# A nanobody against a Thiomonas DUF7079 protein

The starting design is a 114-residue nanobody (VHH) modelled against a DUF7079 family protein from an unclassified Thiomonas. All structures and binding effects described here are computed, not measured.

Target, possibly one domain of the protein: MRIQDLGNSMTPDDREFIWTQLADFFTTADVAAYADFPRLAEFPLRDLREIFFGEVAIVCGHNLLGTTPSLSEGFDPDWVKREARRVIARRARGVRGRAAYLASRLVYRCLCGGVWREVEAALARLPRRSAP

Starting nanobody: QVQLVESGGGLVQAEGSLRLSCLVSGDVSDIINMGWYRQAPGKQREFVARIYNGGDTRYADSVRGRFTISKDNSKKTLYLQMGSLQPEDTAVYYCRLTSDDIYWGQGTQVTVSS

Co-folded model of the target and the binder:
């Protein structure tokens, strides 16, 4: 399966679920208490990583810089969804839009790697359904 | 002056159901979310469920699939539908409202007998 086929098998509801679950890792919320890690784990880690760096980190990475109010209960899910859709729209707007997208992606890729490692670590702690 | 009053708790047998209600009174603006927490004897208060103003929900792992949080804005009431109850769900259940400030109810006891 090619990585650019990511959206073909994923429903809009699945993508919004992933956006809002991963967004709260950028906050002071106790994500371990409420994140639906079993459902997140239903998606290939490669697909989660692509959505994380390509969409979520661009929307939420600014919170790591202390430029927003405290978010002890996470981001507003509706705000996350709206902003993620704007990121996708910018990516699709031809050469200028794609260039702006890639520049933002590079910045937040550099900034947000630690948060991705937290996501990975949380998923690795699941009691996997994989049989012995 | 925001007040939260829980109701609907009680004694129920395992595998039973209960519906908790939380009535919000007073002048409430700019609600960010509402939710339920619970505290069992000798344990820390723990998150159960949360609903955001736009309708998105979050659930603790231990209750996902068994409990459903909802709200009725016209009645200013938050609900928790609890199904497939087990003895480990026994606790005092607290309503919480987050806006500019954080508000808590006084709690309602839920006891699940085996």
């Amino acid at each position: 399966m090619r990585i650019q086929d990511l959206g073909n098998s994923m429903t809009p509801d699945d993508r919004e679920f992933i956006w809002t679950q991963l967004a709260d890792f950028f906050t002071t919320a106790d994500v371990a208490a409420y994140a639906d890690f079993p459902r997140l784990a239903e998606f290939p880690l490669r697909d989660l990583r692509e959505i994380f760096f390509g969409e979520v980190a661009i929307v939420c990475g600014h919170n790591l810089l202390g430029t927003t109010p405290s978010l002890s209960e996470g981001f507003d899910p509706d705000w996350v969804k709206r902003e993620a859709r704007r990121v996708i729209a910018r990516r699709a707007r031809g050469v200028r839009g794609r260039a702006a997208y890639l520049a933002s992606r590079l910045v937040y890729r550099c900034l947000c790697g630690g948060v991705w490692r937290e996501v990975e670590a949380a998923l690795a702690r699941l009691p996997r359904r994989s049989a012995p | 002056q925001v007040q939260l009053v829980e109701s609907g708790g009680g004694l129920v047998q395992a595998e039973g159901s209960l519906r908790l209600s939380c009535l919000v009174s007073g002048d409430v603006s700019d609600i960010i979310n509402m939710g339920w927490y619970r505290q069992a004897p000798g344990k820390q208060r723990e998150f159960v469920a949360r609903i955001y103003n736009g309708g998105d929900t979050r659930y603790a792992d231990s209750v996902r699939g068994r409990f459903t949080i909802s709200k009725d804005n016209s009645k200013k009431t938050l609900y928790l539908q609890m199904g497939s109850l087990q003895p480990e769900d026994t606790a005092v259940y607290y309503c919480r409202l987050t806006s500019d400030d954080i508000y808590w109810g006084q709690g309602t006891q839920v006891t699940v007998s085996s």

Numbering runs sequentially along each chain, without an antibody scheme. The nanobody gathers N33 (CDR1), R50 and Y52 (CDR2), and R96 and T98 (CDR3) around E73, a glutamate in a target loop. Its CDR2 also reaches the helical target residues P77 and K81 through D56, and the target's D24 and Y34 through R58. From the framework, F47 rests against Y34, while R64 hydrogen-bonds to the Y34 backbone and pairs with the target's D36.

Each round modifies the current lead, the best design so far, and is compared with it.

## Round 1: Y59→F

The binder's Y59, in CDR2, only grazes the target's A33 and Y34. Changing it to phenylalanine leaves predicted affinity about the same, and the starting design remains the lead. F59 makes the same faint contact, so the hydroxyl appears dispensable.

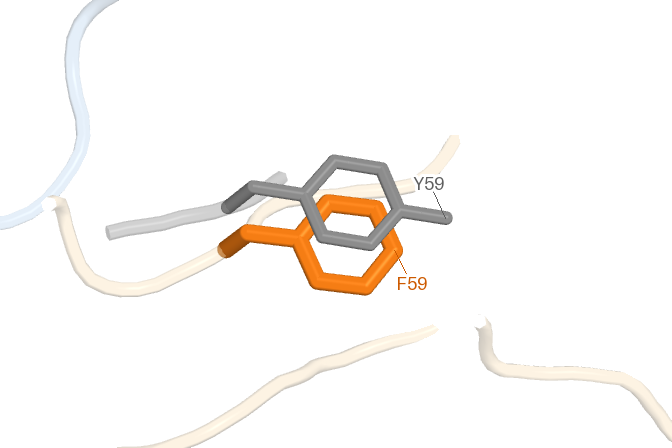
Y59→F, with the old side chain gray and the new one orange; target residues, blue in these close-ups, are too distant to appear. In every panel, a dashed line is a polar contact in that particular model; the text counts only contacts that most of the models share.

## Round 2: R50→G and Y52→R

The binder's R50 lies against the target's E73, while Y52 hydrogen-bonds to the E73 backbone and leans on P77. The double substitution falls far behind in the prediction, with no reliable binding pose. Removing one side chain and replacing an aromatic ring may leave the loop unsupported, but the effects cannot be separated.

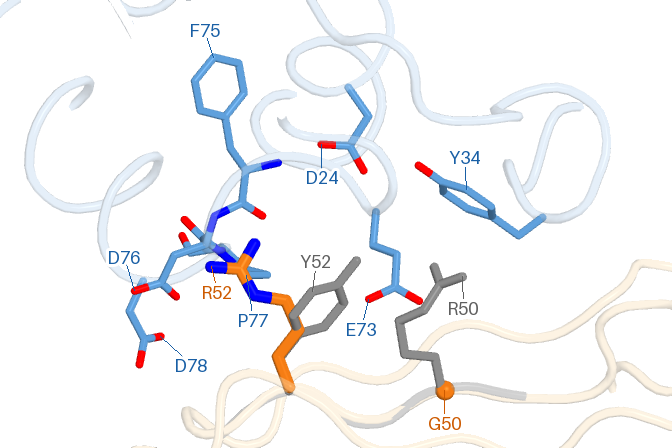
R50→G and Y52→R, overlaid on the earlier pose near target Y34, E73 and P77.

## Round 3: D56→W and R58→S

In CDR2, D56 touches the target's P77 and forms a salt bridge with K81, despite the like-charged D78 nearby. R58 pairs with the target's D24 and contacts Y34. The variant underperforms badly in silico, and its placement is uncertain. Neither new side chain can form a salt bridge, though either change could be responsible.

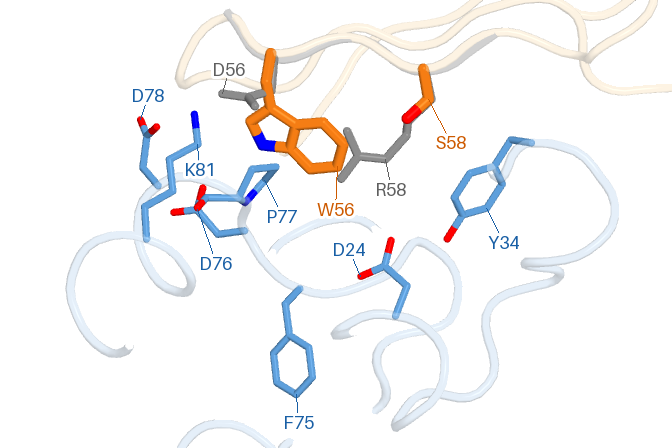
D56→W and R58→S, overlaid on the earlier pose near target D24, Y34, P77 and K81.

## Round 4: D56→T

Here the binder's D56, partner of the target's K81, changes alone. Threonine is expected to reduce affinity sharply, and no convincing pose emerges. It is small and polar but uncharged, which suggests that the attraction to K81 outweighs any repulsion from D78.

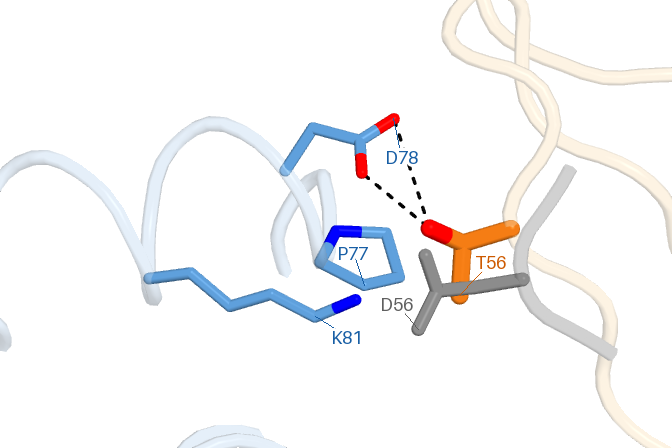
D56→T beside target P77, D78 and K81.

## Round 5: T98→L

T98 in CDR3 sits against the target's E73 and hydrogen-bonds to it. With leucine, the design comes out behind in the prediction. L98 hardly reaches E73, and its hydrocarbon side chain has no donor for a carboxylate, the likely reason for the loss.

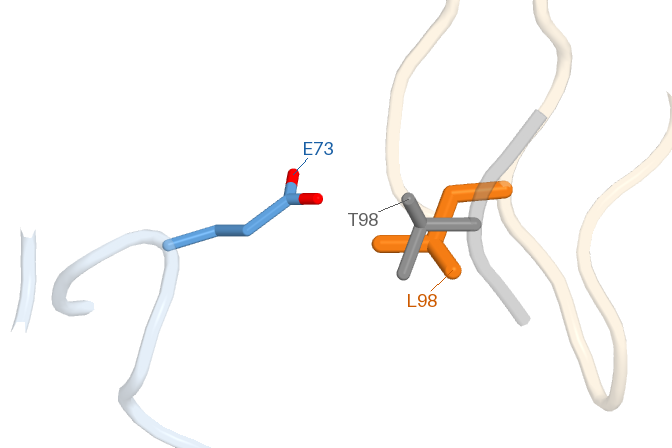
T98→L beside target E73.

## Round 6: Y59→F and T98→E

This round alters both Y59, at the fringe of the target's A33 and Y34, and T98, hydrogen-bonded to E73. The pair is expected to reduce affinity.

F59 remains peripheral, while E98 brings a negative charge near E73. The binder loses its N33–E73 hydrogen bond and R64–D36 salt bridge, although its G54 backbone bonds to the target's D78 and its D61 gains a backbone hydrogen bond with A33. Since Y59→F alone is neutral, charge repulsion is the probable cause.

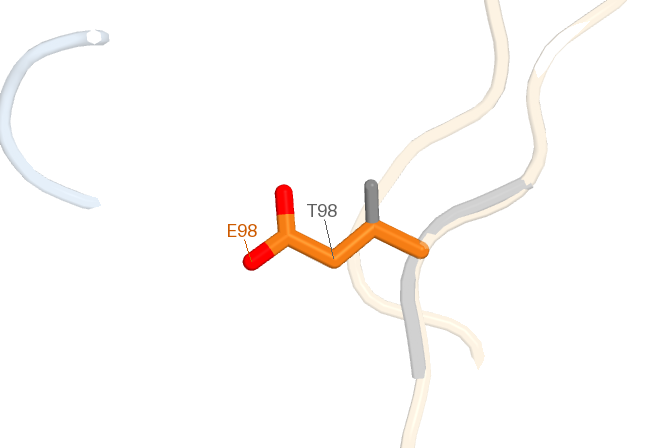
T98→E, with the old binder overlaid on the new pose and no target residue near enough to draw.

## Round 7: D56→G and T98→V

The binder's D56 pairs with the target's K81, and T98 donates a hydrogen bond to E73. Replacing both puts the design far behind in the prediction, without a dependable pose. Glycine and valine can supply neither interaction. This fits the earlier single substitutions, though each one's share is unknown.

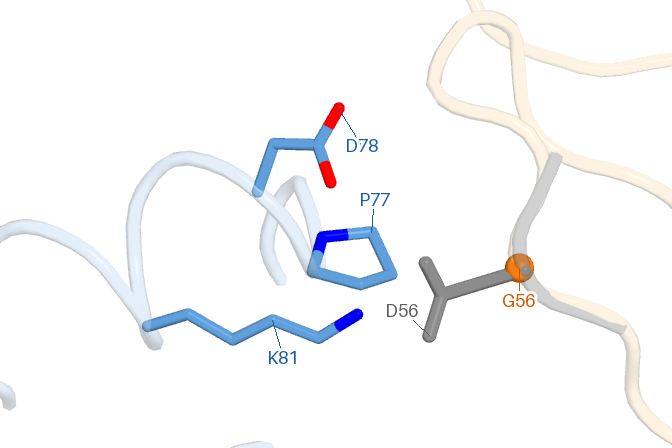
D56→G, overlaid on the earlier pose near target P77, D78 and K81.

## Round 8: R50→K and R96→M

Both arginines meet the target's E73, R50 by packing and R96, in CDR3, through a salt bridge. In silico, the variant underperforms by a wide margin and cannot be placed with confidence. Lysine retains a charge while methionine does not, making the lost ion pair a plausible but untested explanation.

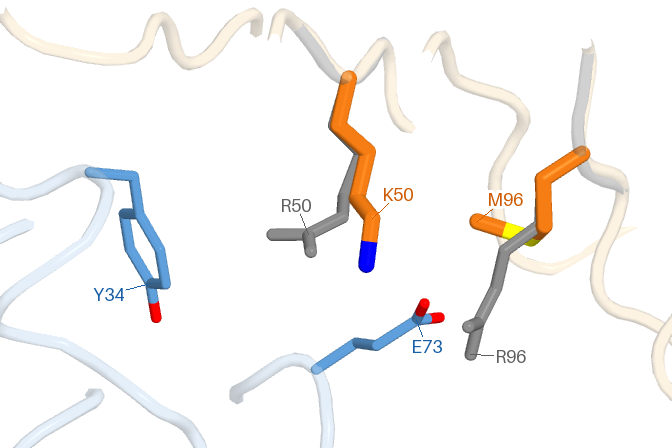
R50→K and R96→M, overlaid on the earlier pose near target Y34 and E73.

## Round 9: Y52→W and T98→R

The binder's Y52 contacts the target's E73 backbone and P77, and T98 hydrogen-bonds to E73. Together, the substitutions are expected to enhance affinity. Both are carried forward in a new lead.

W52 gives up the tyrosine's hydrogen bond but spreads across E73, F75, D76 and P77. R98 forms a salt bridge with E73, and the binder's D61 gains a backbone hydrogen bond with the target's A33. Broader aromatic coverage and complementary charge may both help, but neither substitution is tested alone.

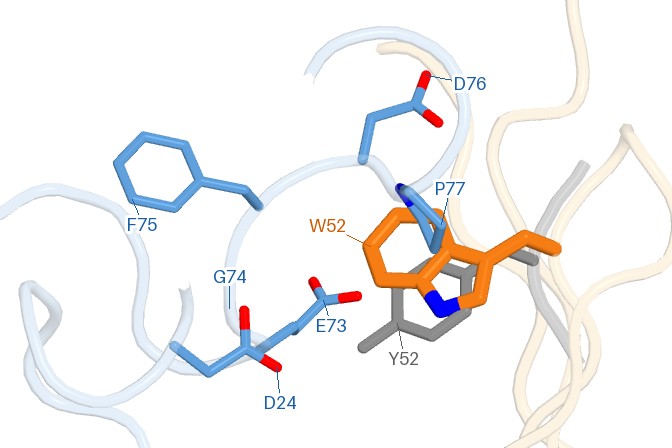
Y52→W among target residues including E73, F75, D76 and P77.

## Round 10: R98→K

In the current lead, R98 is ion-paired with the target's E73. Lysine comes out behind in the prediction, so arginine stays. K98 touches E73 without forming the salt bridge. Positive charge alone seems insufficient here; arginine's longer reach and flat guanidinium group probably fit the carboxylate better.

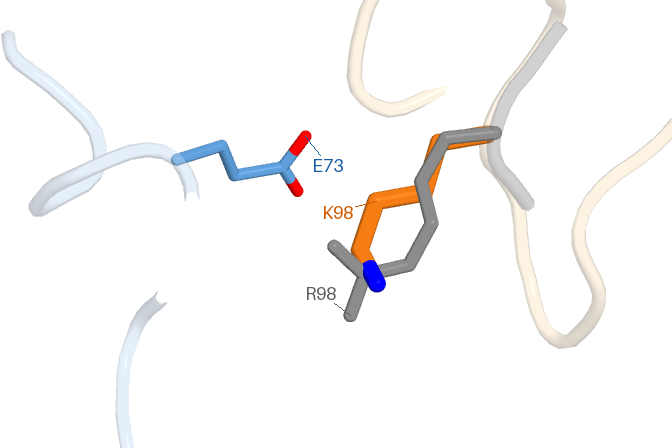
R98→K beside target E73.

## Round 11: Y59→L

The binder's Y59 still only brushes the target's A33 and Y34. Leucine makes no appreciable difference in silico and is not adopted. Its contact is equally slight, suggesting that this position does not need an aromatic ring.

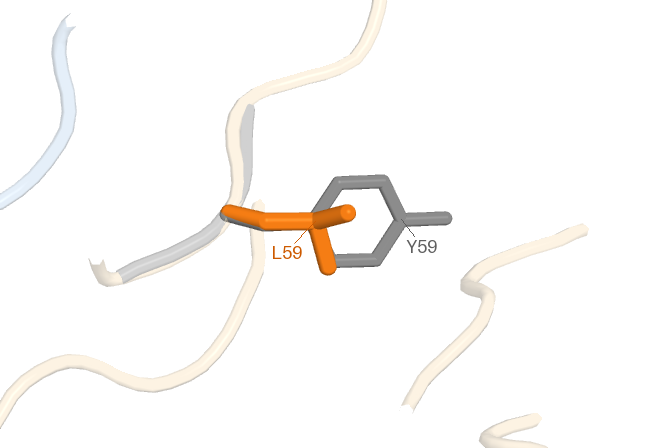
Y59→L, with no target residue near enough to draw.

## Round 12: R96→V

R96 shares the target's E73 with R98, each forming a salt bridge. A large drop in affinity is predicted when valine takes its place.

V96 has no stable target contact, and the binder's W52 loses its packing against E73 and F75. A new hydrogen bond from R58 to the target's T20 backbone does not compensate. The charge at 96 may help hold the loop where the tryptophan can cover it.

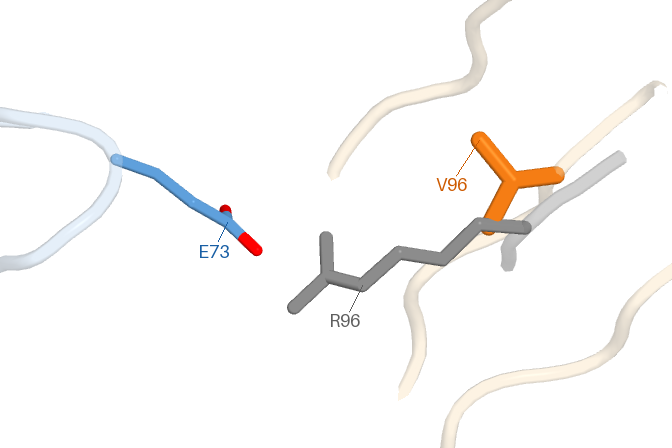
R96→V beside target E73.

## Round 13: Y59→M and R96→K

Y59 skirts the target's A33 and Y34, whereas R96 pairs directly with E73. This variant draws roughly level in the prediction, leaving the current lead in place. M59 stays marginal and K96 preserves the salt bridge. Unlike position 98, position 96 appears to accept either basic side chain.

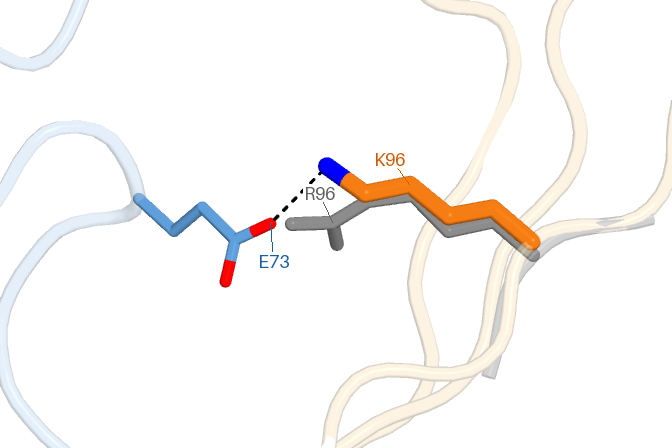
R96→K beside target E73.

## Round 14: G54→F

G54, in CDR2, makes only glancing contact with the target's D78. Introducing phenylalanine is expected to reduce affinity greatly.

F54 lies against D78 and the binder's R58 gains a hydrogen bond to the target's T20 backbone, but W52 no longer packs against E73. A hydrophobic ring is a poor neighbor for a carboxylate, and losing glycine may also strain CDR2.

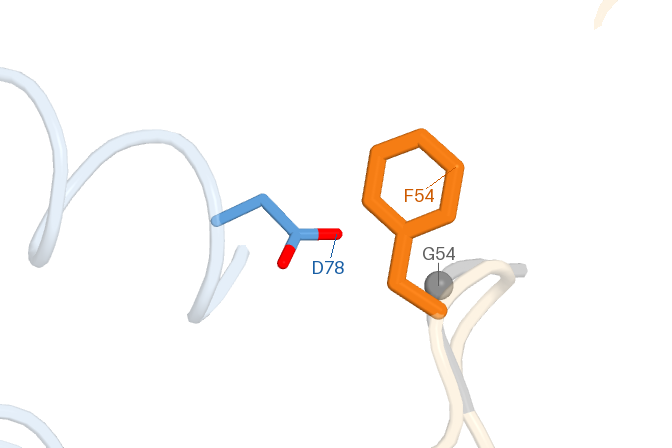
G54→F beside target D78.

## Round 15: R50→H and Y59→W

In the current lead, R50 both packs against the target's E73 and forms a salt bridge with it, while Y59 sits at the edge of A33 and Y34. The combination underperforms severely in silico.

H50 keeps the packing without the salt bridge, W59 remains peripheral, and the binder's W52 loses contact with the target's F75. The shorter, mostly neutral histidine is the likelier cause, although tryptophan at 59 is not tested separately.

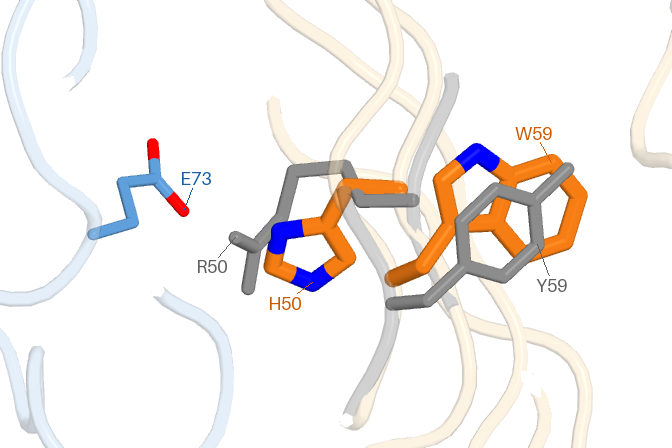
R50→H and Y59→W, shown with target E73.

## Round 16: R58→M

The binder's R58 forms a salt bridge with the target's D24 and rests on Y34. Methionine lands far behind in the prediction, with no trustworthy pose. A long nonpolar side chain may be ill suited to this partly polar site, but there are no reliable contacts to confirm it.

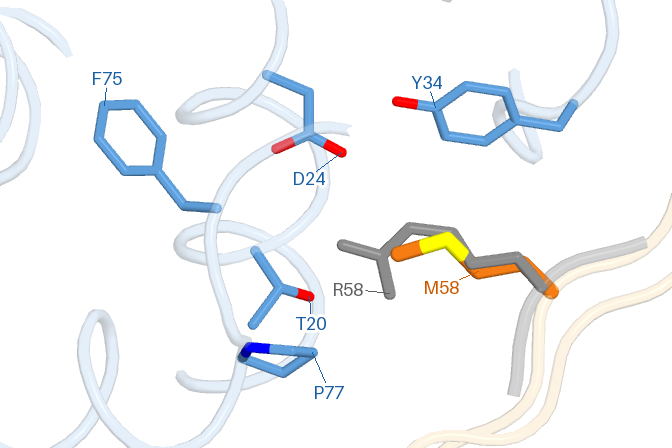
R58→M near target D24, Y34, F75 and P77.

## Round 17: R58→N

The same arginine, spanning the target's D24 and Y34, now becomes asparagine. This design outperforms the current lead in silico and replaces it.

N58 keeps the contact with Y34 but drops the salt bridge. The binder also loses R50's packing against E73 and D61's backbone bond to A33, so the contacts do not explain the gain. The D24 pairing is evidently not essential, and polarity may be what sets arginine and asparagine apart from methionine.

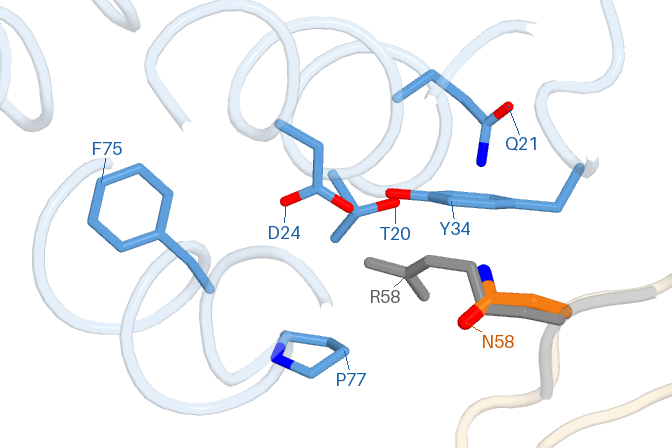
R58→N near target Q21, D24, Y34 and P77.

## What the target wants from a binder

The best design carries Y52→W, R58→N and T98→R. It comes out far ahead of the starting nanobody in the prediction, with a confidently modelled interface.

Final nanobody: QVQLVESGGGLVQAEGSLRLSCLVSGDVSDIINMGWYRQAPGKQREFVARIWNGGDTNYADSVRGRFTISKDNSKKTLYLQMGSLQPEDTAVYYCRLRSDDIYWGQGTQVTVSS

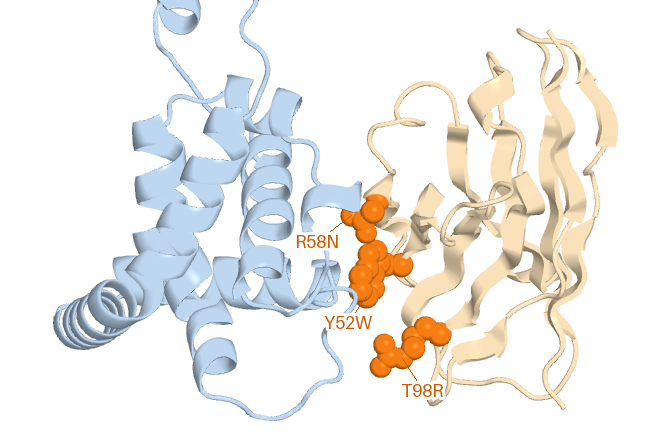
The final complex, with the target pale blue, the binder pale orange and the substituted side chains as orange spheres.

The predictions favor positive charge and hydrogen-bond donors around the target's E73: arginine at binder position 98, arginine or lysine at 96, and N33 alongside. They also favor a broad aromatic face, W52, across the target's E73 to P77 stretch, and an aspartate at 56 opposite K81.

At the target's Y34, asparagine is the preferred residue among those tried at binder position 58. The framework's F47 and R64 maintain contacts with Y34 and, for R64, D36, though neither is varied. Binder position 59 contributes little and tolerates phenylalanine or leucine.

The computed results argue against acidic or nonpolar side chains facing E73, removing the charge at 56, a bulky ring at 54 and methionine at 58. R50 is best retained, since every variant replacing it fares much worse in silico, although always with a second substitution.